The target was a pyrin domain-containing protein from Characoidei, a group of fishes, and the sequence used may be just one domain of it.

Target sequence: MTTICKVLIDILDDLTGKDFKRFKWYMTDGKLNDIKSIARSKLENTSVEETVDLMIDQYKQDAGEVAEKILKNMEQNNLAEQLKNKLSEGTK

The site combined a loop with neighbouring helices, mixing acidic, basic and hydrophobic side chains. The binder was a 116-residue nanobody, with both chains numbered sequentially here rather than by an antibody scheme.

Starting binder: EVQLVESGGGQVETGGSLRLSCQASGSIESLNEMAWFRQRPGKEREFVATIRIFYGATTYGSSVKGRFTISRDNAKSTVYLQMNSLKPEDTAVYYCYARRFIRKSWGQGTQVTVSS

Computed backbone of the complex, before any changes:
């Protein structure tokens, strides 16, 4: 398991069910105009692990920055900072 | 959209050094990367160096590795290219590049001329 994959799973596991659904919503069409969207049907009912797999497939090296942007848009600033710190530490 | 302004170009003798600067119109902390490209006379634009802003990681083109160093100053919204041991083949217009996800921005370029 890649470092970014592990970090993203850990961060997303800390979201409530409602917040996790909102996190996925931000990746659908029309929500954030500077990232490529993921089809709503692909994200529907996905686990944290499945969602991270989709993010890495879609965003490649940018997956961490996408996650940070979404968390900040959700005003989840503590989690966004934790994500940034863990990725800076673990991107070896 | 971020605007980029390069400076620091000029003429220098072989073996000399120059430091290029690229100032962004806003904070660079939200960018995925900033980079330098160059276009040598009669050639296509080529990659020189990049820095991943979020991670701090740097990557260099093979022809400049060991001679050039990319760095940044977040407080000044500026990225630098320190060019040492310059050669005539380093003569080019150097372009600053920034990317935030799908959004890409280029500077106007600054001329570097390395004389024999």
């Amino acid at each position: 398991m890649t470092t970014i994959c592990k970090v993203l799973i850990d961060i997303l596991d800390d979201l409530t069910g409602k917040d996790f659904k909102r996190f996925k919503w931000y990746m659908t069409d029309g929500k954030l105009n500077d990232i490529k969207s993921i089809a709503r049907s692909k994200l529907e009912n996905t686990s944290v692990e499945e969602t991270v797999d989709l993010m890495i497939d879609q965003y490649k090296q940018d997956a961490g920055e996408v996650a940070e942007k979404i968390l900040k848009n959700m005003e989840q600033n503590n989690l966004a900072e934790q994500l940034k710190n863990k990725l800076s530490e673990g991107t070896k | 959209e971020v605007q980029l302004v390069e400076s620091g170009g000029g003429q220098v003798e072989t073996g000399g050094s120059l430091r290029l600067s690229c100032q962004a119109s806003g904070s660079i902390e939200s960018l995925n990367e900033m980079a330098w490209f160059r276009q040598r006379p009669g050639k296509e634009r080529e990659f020189v160096a990049t820095i991943r802003i979020f991670y701090g990681a740097t990557t260099y083109g093979s022809s400049v590795k060991g001679r050039f160093t990319i760095s940044r100053d977040n407080a000044k919204s500026t990225v630098y290219l320190q060019m040492n041991s310059l050669k005539p083949e380093d003569t080019a217009v150097y372009y600053c590049y920034a990317r935030r996800f799908i959004r890409k921005s280029w500077g106007q370029g600054t001329q570097v001329t390395v004389s024999s």

All structures and binding outcomes below came from computation, and none was measured.

At the start, the binder's Asn32 (CDR1), Arg52 (CDR2) and Arg99 (CDR3) converged on the target's Asp62. Phe54 and Tyr55 in CDR2 lay against the helices near the target's Leu87, while CDR3 residues 100 to 103 ran along the loop around its Asp34. Each mutant made one swap in the best design so far and was compared with it.

Consider Phe101His, which was predicted to worsen binding. The binder's phenylalanine had packed against the target's Ile35 and Val66, along with Asp34, Asp62, Glu65 and Lys69. Histidine kept only Asp34, Ile35 and Val66, suggesting that a smaller, more polar ring covered this partly hydrophobic patch less well.

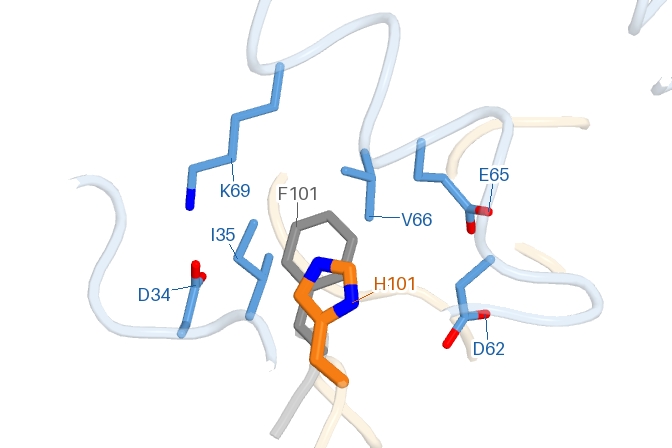
Phe101His near the target's Ile35, Asp62 and Val66, with the old side chain gray, the new one orange and target residues blue. Only one of the repeated predictions is pictured each time, with dashes for its possible hydrogen bonds; a bond that most other predictions lack is treated as absent in the text.

Carrying Tyr55Arg, the binder was expected to attach less firmly. Tyrosine had rested on the target's Leu87 and Thr91. Arginine still reached Leu87 and made a hydrogen bond involving backbone with Thr91, but a flexible, charged chain was probably a poor substitute for a flat ring.

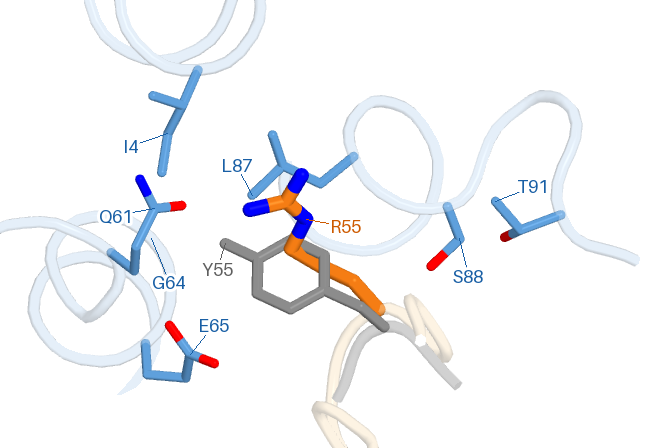
Tyr55Arg beside the target's Leu87, Ser88 and Thr91.

For the binder in complex with the target, Tyr55Phe was modelled as affinity-reducing. Removing just the hydroxyl preserved packing on the target's Leu87 but lost Thr91. The hydroxyl had shown no hydrogen bond, so it may have contributed reach or helped position the ring.

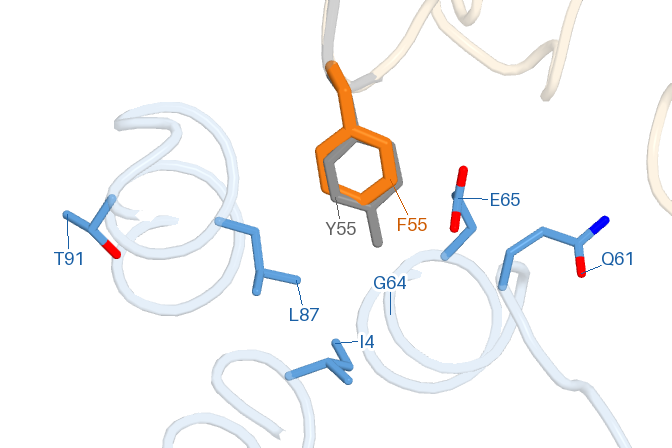
Tyr55Phe with the target's Leu87 and Thr91.

The next swap was Arg100Ala, and the computed outcome was little change in binding. Alanine only grazed the target's Asp34, giving up arginine's salt bridge, and the binder's Asn32 lost its hydrogen bond to Asp62. However, arginine had also sat near the target's positive Lys69, so relief of that repulsion may have offset the losses. The swap was not kept.

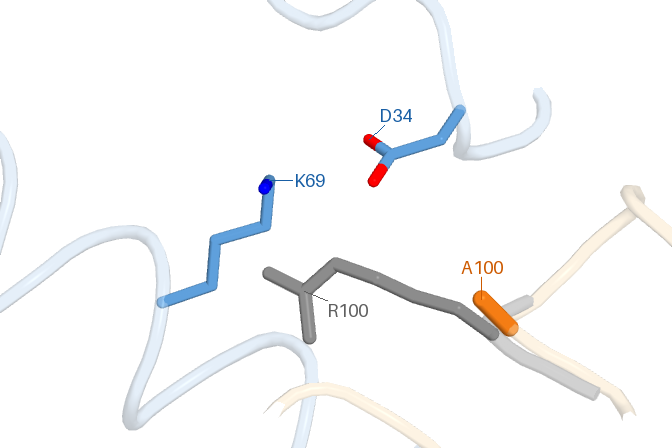
Arg100Ala with the target's Asp34 and Lys69.

Consider Arg52Leu, which weakened predicted binding. Arginine had formed salt bridges with the target's Asp62 and Glu65 and a hydrogen bond to the backbone of Gln61. Leucine, with neither charge nor side-chain donors, found no lasting contact.

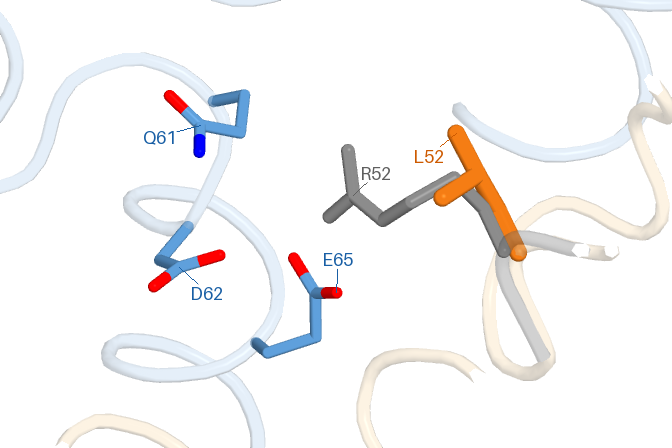
Arg52Leu facing the target's Gln61, Asp62 and Glu65.

With Tyr55Ser, the binder was predicted to hold less tightly. Serine touched the target's Thr91 but not Leu87, the reverse of phenylalanine. Elsewhere, the binder's Phe54 picked up Leu83 and its Arg103 stopped packing on Asp34. Tyrosine's advantage seemed to lie in packing on Leu87 and Thr91 together.

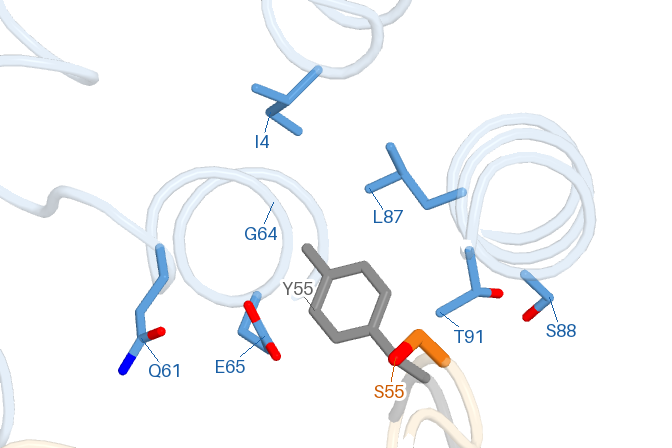
Tyr55Ser alongside the target's Leu87, Ser88 and Thr91.

In the complex, Ile102Arg was computed to be roughly affinity-neutral. Isoleucine had packed on the target's Asp34 and Lys36, with a backbone-to-backbone hydrogen bond to Asp34, whereas arginine merely skimmed that loop. The binder's Phe54 gained contact with Gly64, and its Arg103 lost packing on Asp34. Isoleucine stayed, though its contacts appeared dispensable.

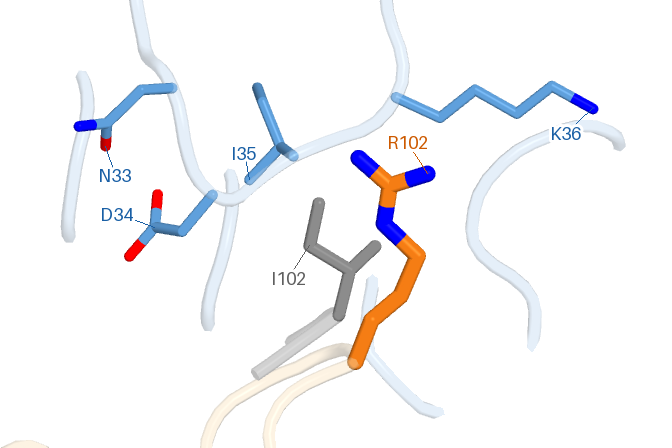
Ile102Arg beside the target's Asn33, Asp34, Ile35 and Lys36.

Another mutant carried Phe101Asp, and the predicted outcome was a steep decline. No reliable bound arrangement emerged, so there were no new contacts to inspect. Plausibly, aspartate both removed the cover over the target's Ile35 and Val66 and brought negative charge close to Asp34, Asp62 and Glu65.

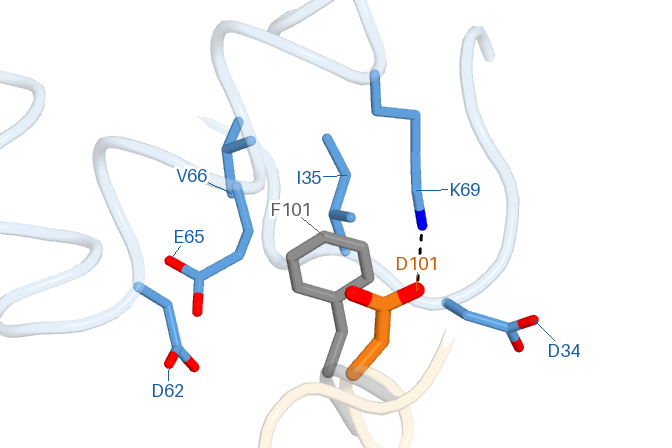
Position of Phe101Asp among the target's Asp34, Ile35, Asp62 and Val66.

Consider Arg52Thr, which greatly worsened modelled binding. The binder could no longer be placed with confidence. Threonine is short and uncharged, and presumably could not replace arginine's links to the target's Gln61, Asp62 and Glu65.

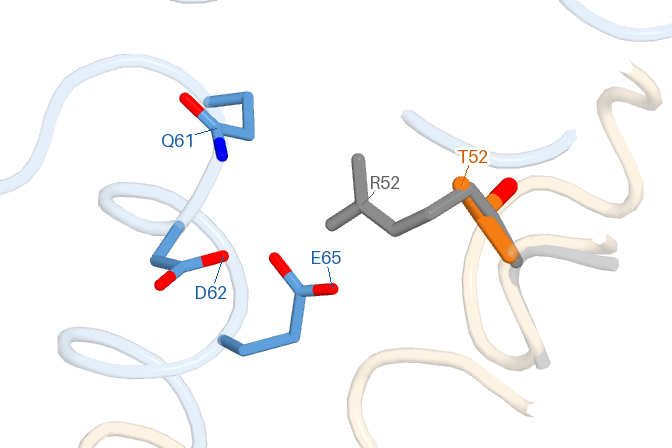
Position of Arg52Thr relative to the target's Gln61, Asp62 and Glu65.

Carrying Arg52Lys, the binder was expected to attach more weakly. Lysine preserved the positive charge, yet only brushed the target's Gln61 and made neither salt bridge. Charge alone therefore seemed insufficient: arginine's longer side chain ends in a broad guanidinium group that can donate hydrogen bonds in several directions.

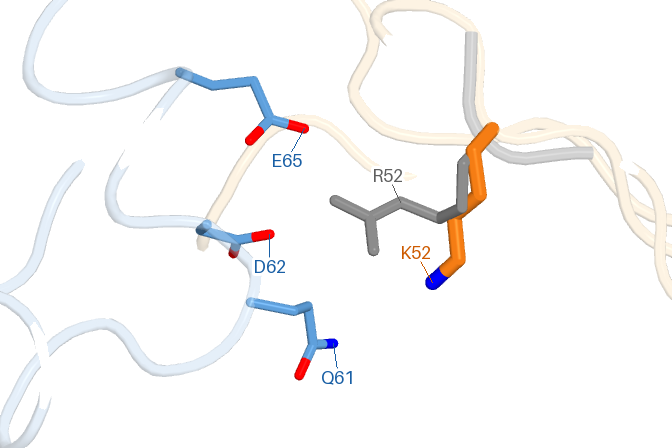
Arg52Lys near the target's Gln61, Asp62 and Glu65.

For the complex, Phe101Ser was predicted to be strongly affinity-reducing, and its binding geometry was left uncertain. Serine adds no charge, so repulsion was not needed for a large drop at this position. Losing the ring over the target's Ile35 and Val66 was the likelier common cause, which also fitted histidine's milder decline.

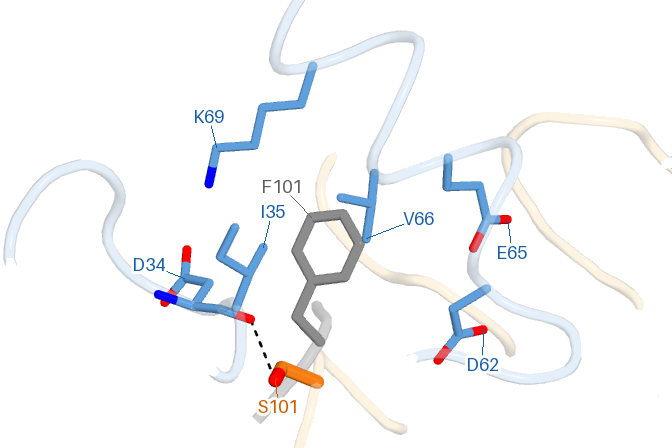
Position of Phe101Ser among the target's Ile35, Asp62, Val66 and Lys69.

The binder then received Arg52Glu, and computed binding fell sharply. No dependable docking was found. Reversing the charge would have replaced attraction to the target's Asp62 and Glu65 with repulsion, although threonine had shown that a neutral residue could also be very costly.

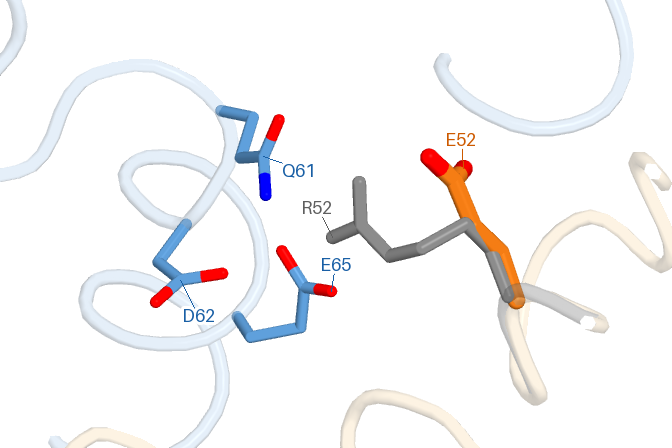
Arg52Glu overlaid on the earlier design's pose, with the target's Gln61, Asp62 and Glu65.

Consider Arg52Gln, which lowered predicted affinity. Glutamine can donate hydrogen bonds, but it is shorter than arginine and neutral, and it made no persistent contact with the target. The binder's Tyr55 gained a backbone hydrogen bond with Thr91, apparently too little to make up for the salt bridges.

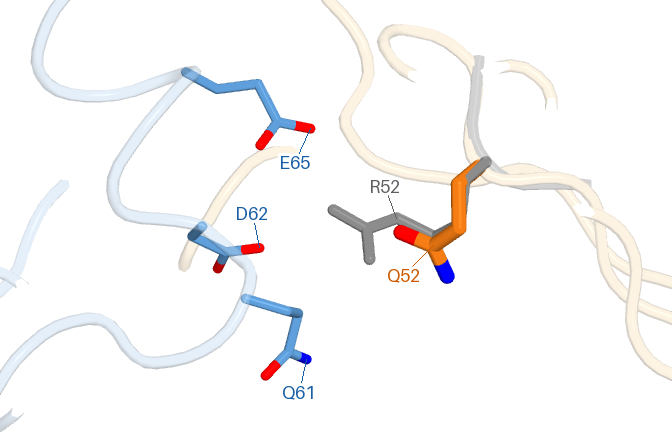
Arg52Gln opposite the target's Gln61, Asp62 and Glu65.

Carrying Phe54Leu, the binder was predicted to attach more firmly, and this mutant became the best design so far. Leucine kept phenylalanine's packing on the target's Glu65, Glu68 and Lys84 but gave up Leu87. Nearby, the binder's Tyr55 gained Ser88 and its Ala57 reached Thr91, so the smaller side chain may have let CDR2 settle better against the helix. The gain came even though the binder's Ile102 lost its hydrogen bond and packing with Asp34, and its Arg103 also stopped packing there.

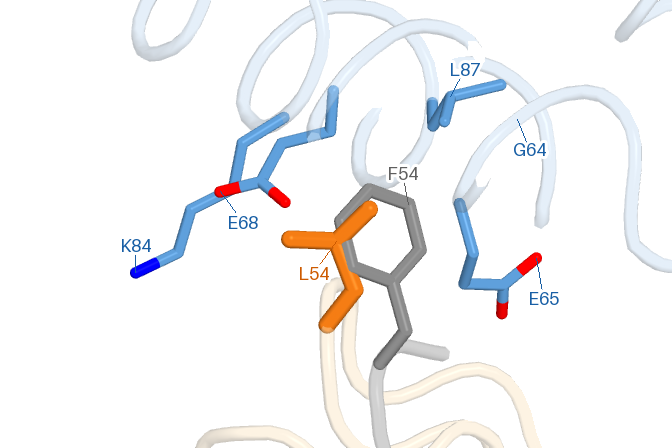
Phe54Leu among the target's Glu65, Glu68, Lys84 and Leu87.

Against this new baseline, Leu54Arg was modelled as an affinity-reducing swap. Arginine still packed on the target's Glu65 and Lys84 and added a salt bridge to Glu68, but it also came close to the positive charges of Lys72 and Lys84. The binder's Tyr55 gained Glu65, while its Ala57 lost Thr91. Repulsion and the altered CDR2 fit probably outweighed the new salt bridge.

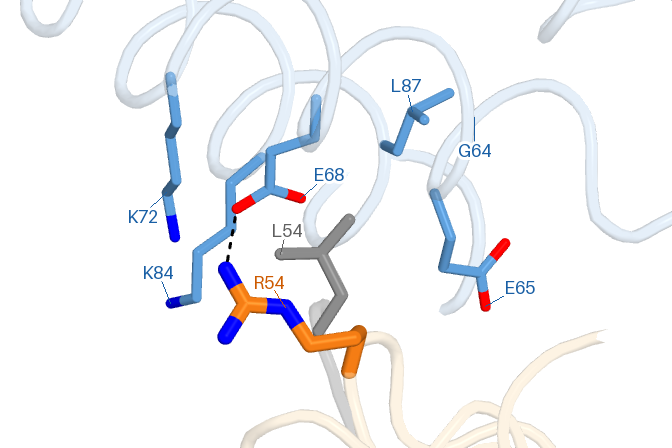
Leu54Arg with the target's Glu65, Glu68, Lys72 and Lys84.

Arg52Glu was next made in the Leu54 design, and the predicted outcome was again a large decline, with no trustworthy bound structure. Here arginine had packed on the target's Gln61 in addition to its earlier bonds. Leu54 evidently did not free the binder from relying on it.

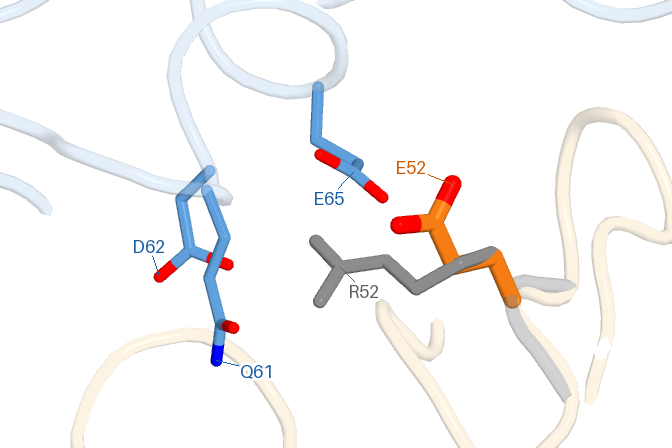
Arg52Glu superimposed on the earlier design's pose, beside the target's Gln61, Asp62 and Glu65.

Consider Arg52His, which severely worsened computed binding. Histidine, short and mostly neutral, offered only a hydrogen bond to the target's Glu65. The binder's Leu54 lost Glu68, Tyr55 lost Ser88 and Ala57 lost Thr91, although Ile102 recovered its hydrogen bond and packing with Asp34. This suggested that Arg52 also helped seat the rest of CDR2.

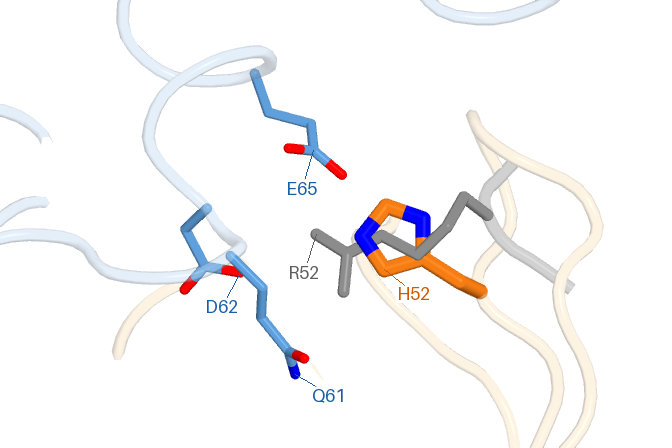
Arg52His next to the target's Gln61, Asp62 and Glu65.

Carrying Ile102Glu, the binder was expected to hold more tightly, and the swap was kept alongside Leu54. Isoleucine by then had no stable target contact. Glutamate made only glancing contact with the target's Lys36, while the binder's Phe101 lost its packing on Glu65. The contacts did not explain the gain, though longer-range attraction to Lys36 was one possibility.

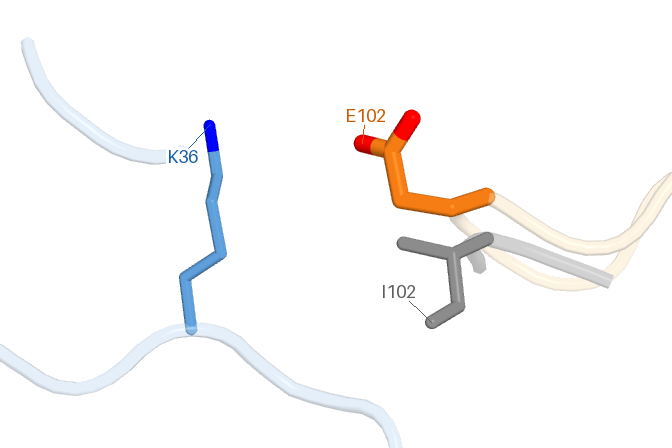
Ile102Glu near the target's Lys36.

The best design overall combined Phe54Leu and Ile102Glu. It was predicted to bind far better than the starting nanobody, and its interface was modelled with confidence.

Final binder: EVQLVESGGGQVETGGSLRLSCQASGSIESLNEMAWFRQRPGKEREFVATIRILYGATTYGSSVKGRFTISRDNAKSTVYLQMNSLKPEDTAVYYCYARRFERKSWGQGTQVTVSS

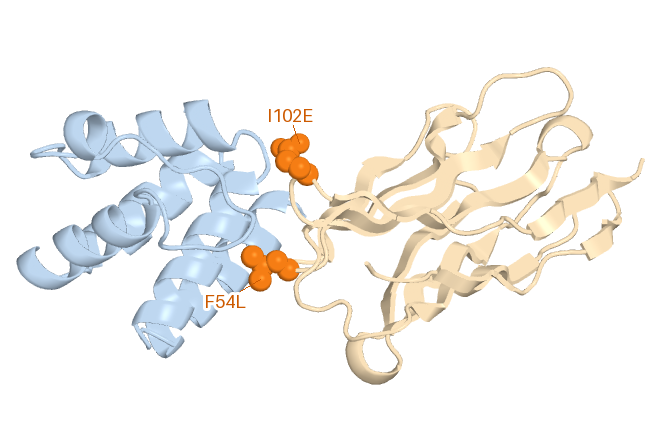
The whole final complex, with the target pale blue, the binder pale orange and the Phe54Leu and Ile102Glu side chains as orange spheres.

For this target, the predictions favored an interface carried by the binder's Arg52, Phe101 and Tyr55. Position 52 needed arginine to engage the target's Gln61, Asp62 and Glu65, and even lysine fell short. Position 101 preferred a large hydrophobic ring over Ile35 and Val66, and position 55 preferred tyrosine spanning Leu87 and Thr91. Leucine suited position 54 better than phenylalanine or arginine, and glutamate was favored at 102 in the Leu54 design, for uncertain reasons. The binder's Arg100 could be traded for alanine in the starting design with little predicted effect. Its Asn32 and Arg99 bonded to the target's Asp62, and its Arg103 ended up paired with Asp34, but none of these was varied. Above all, the predictions argued against replacing Arg52 or putting a small polar or acidic residue at 101, and they also disfavored replacing Tyr55 or placing a positive charge at 54, beside the target's lysines.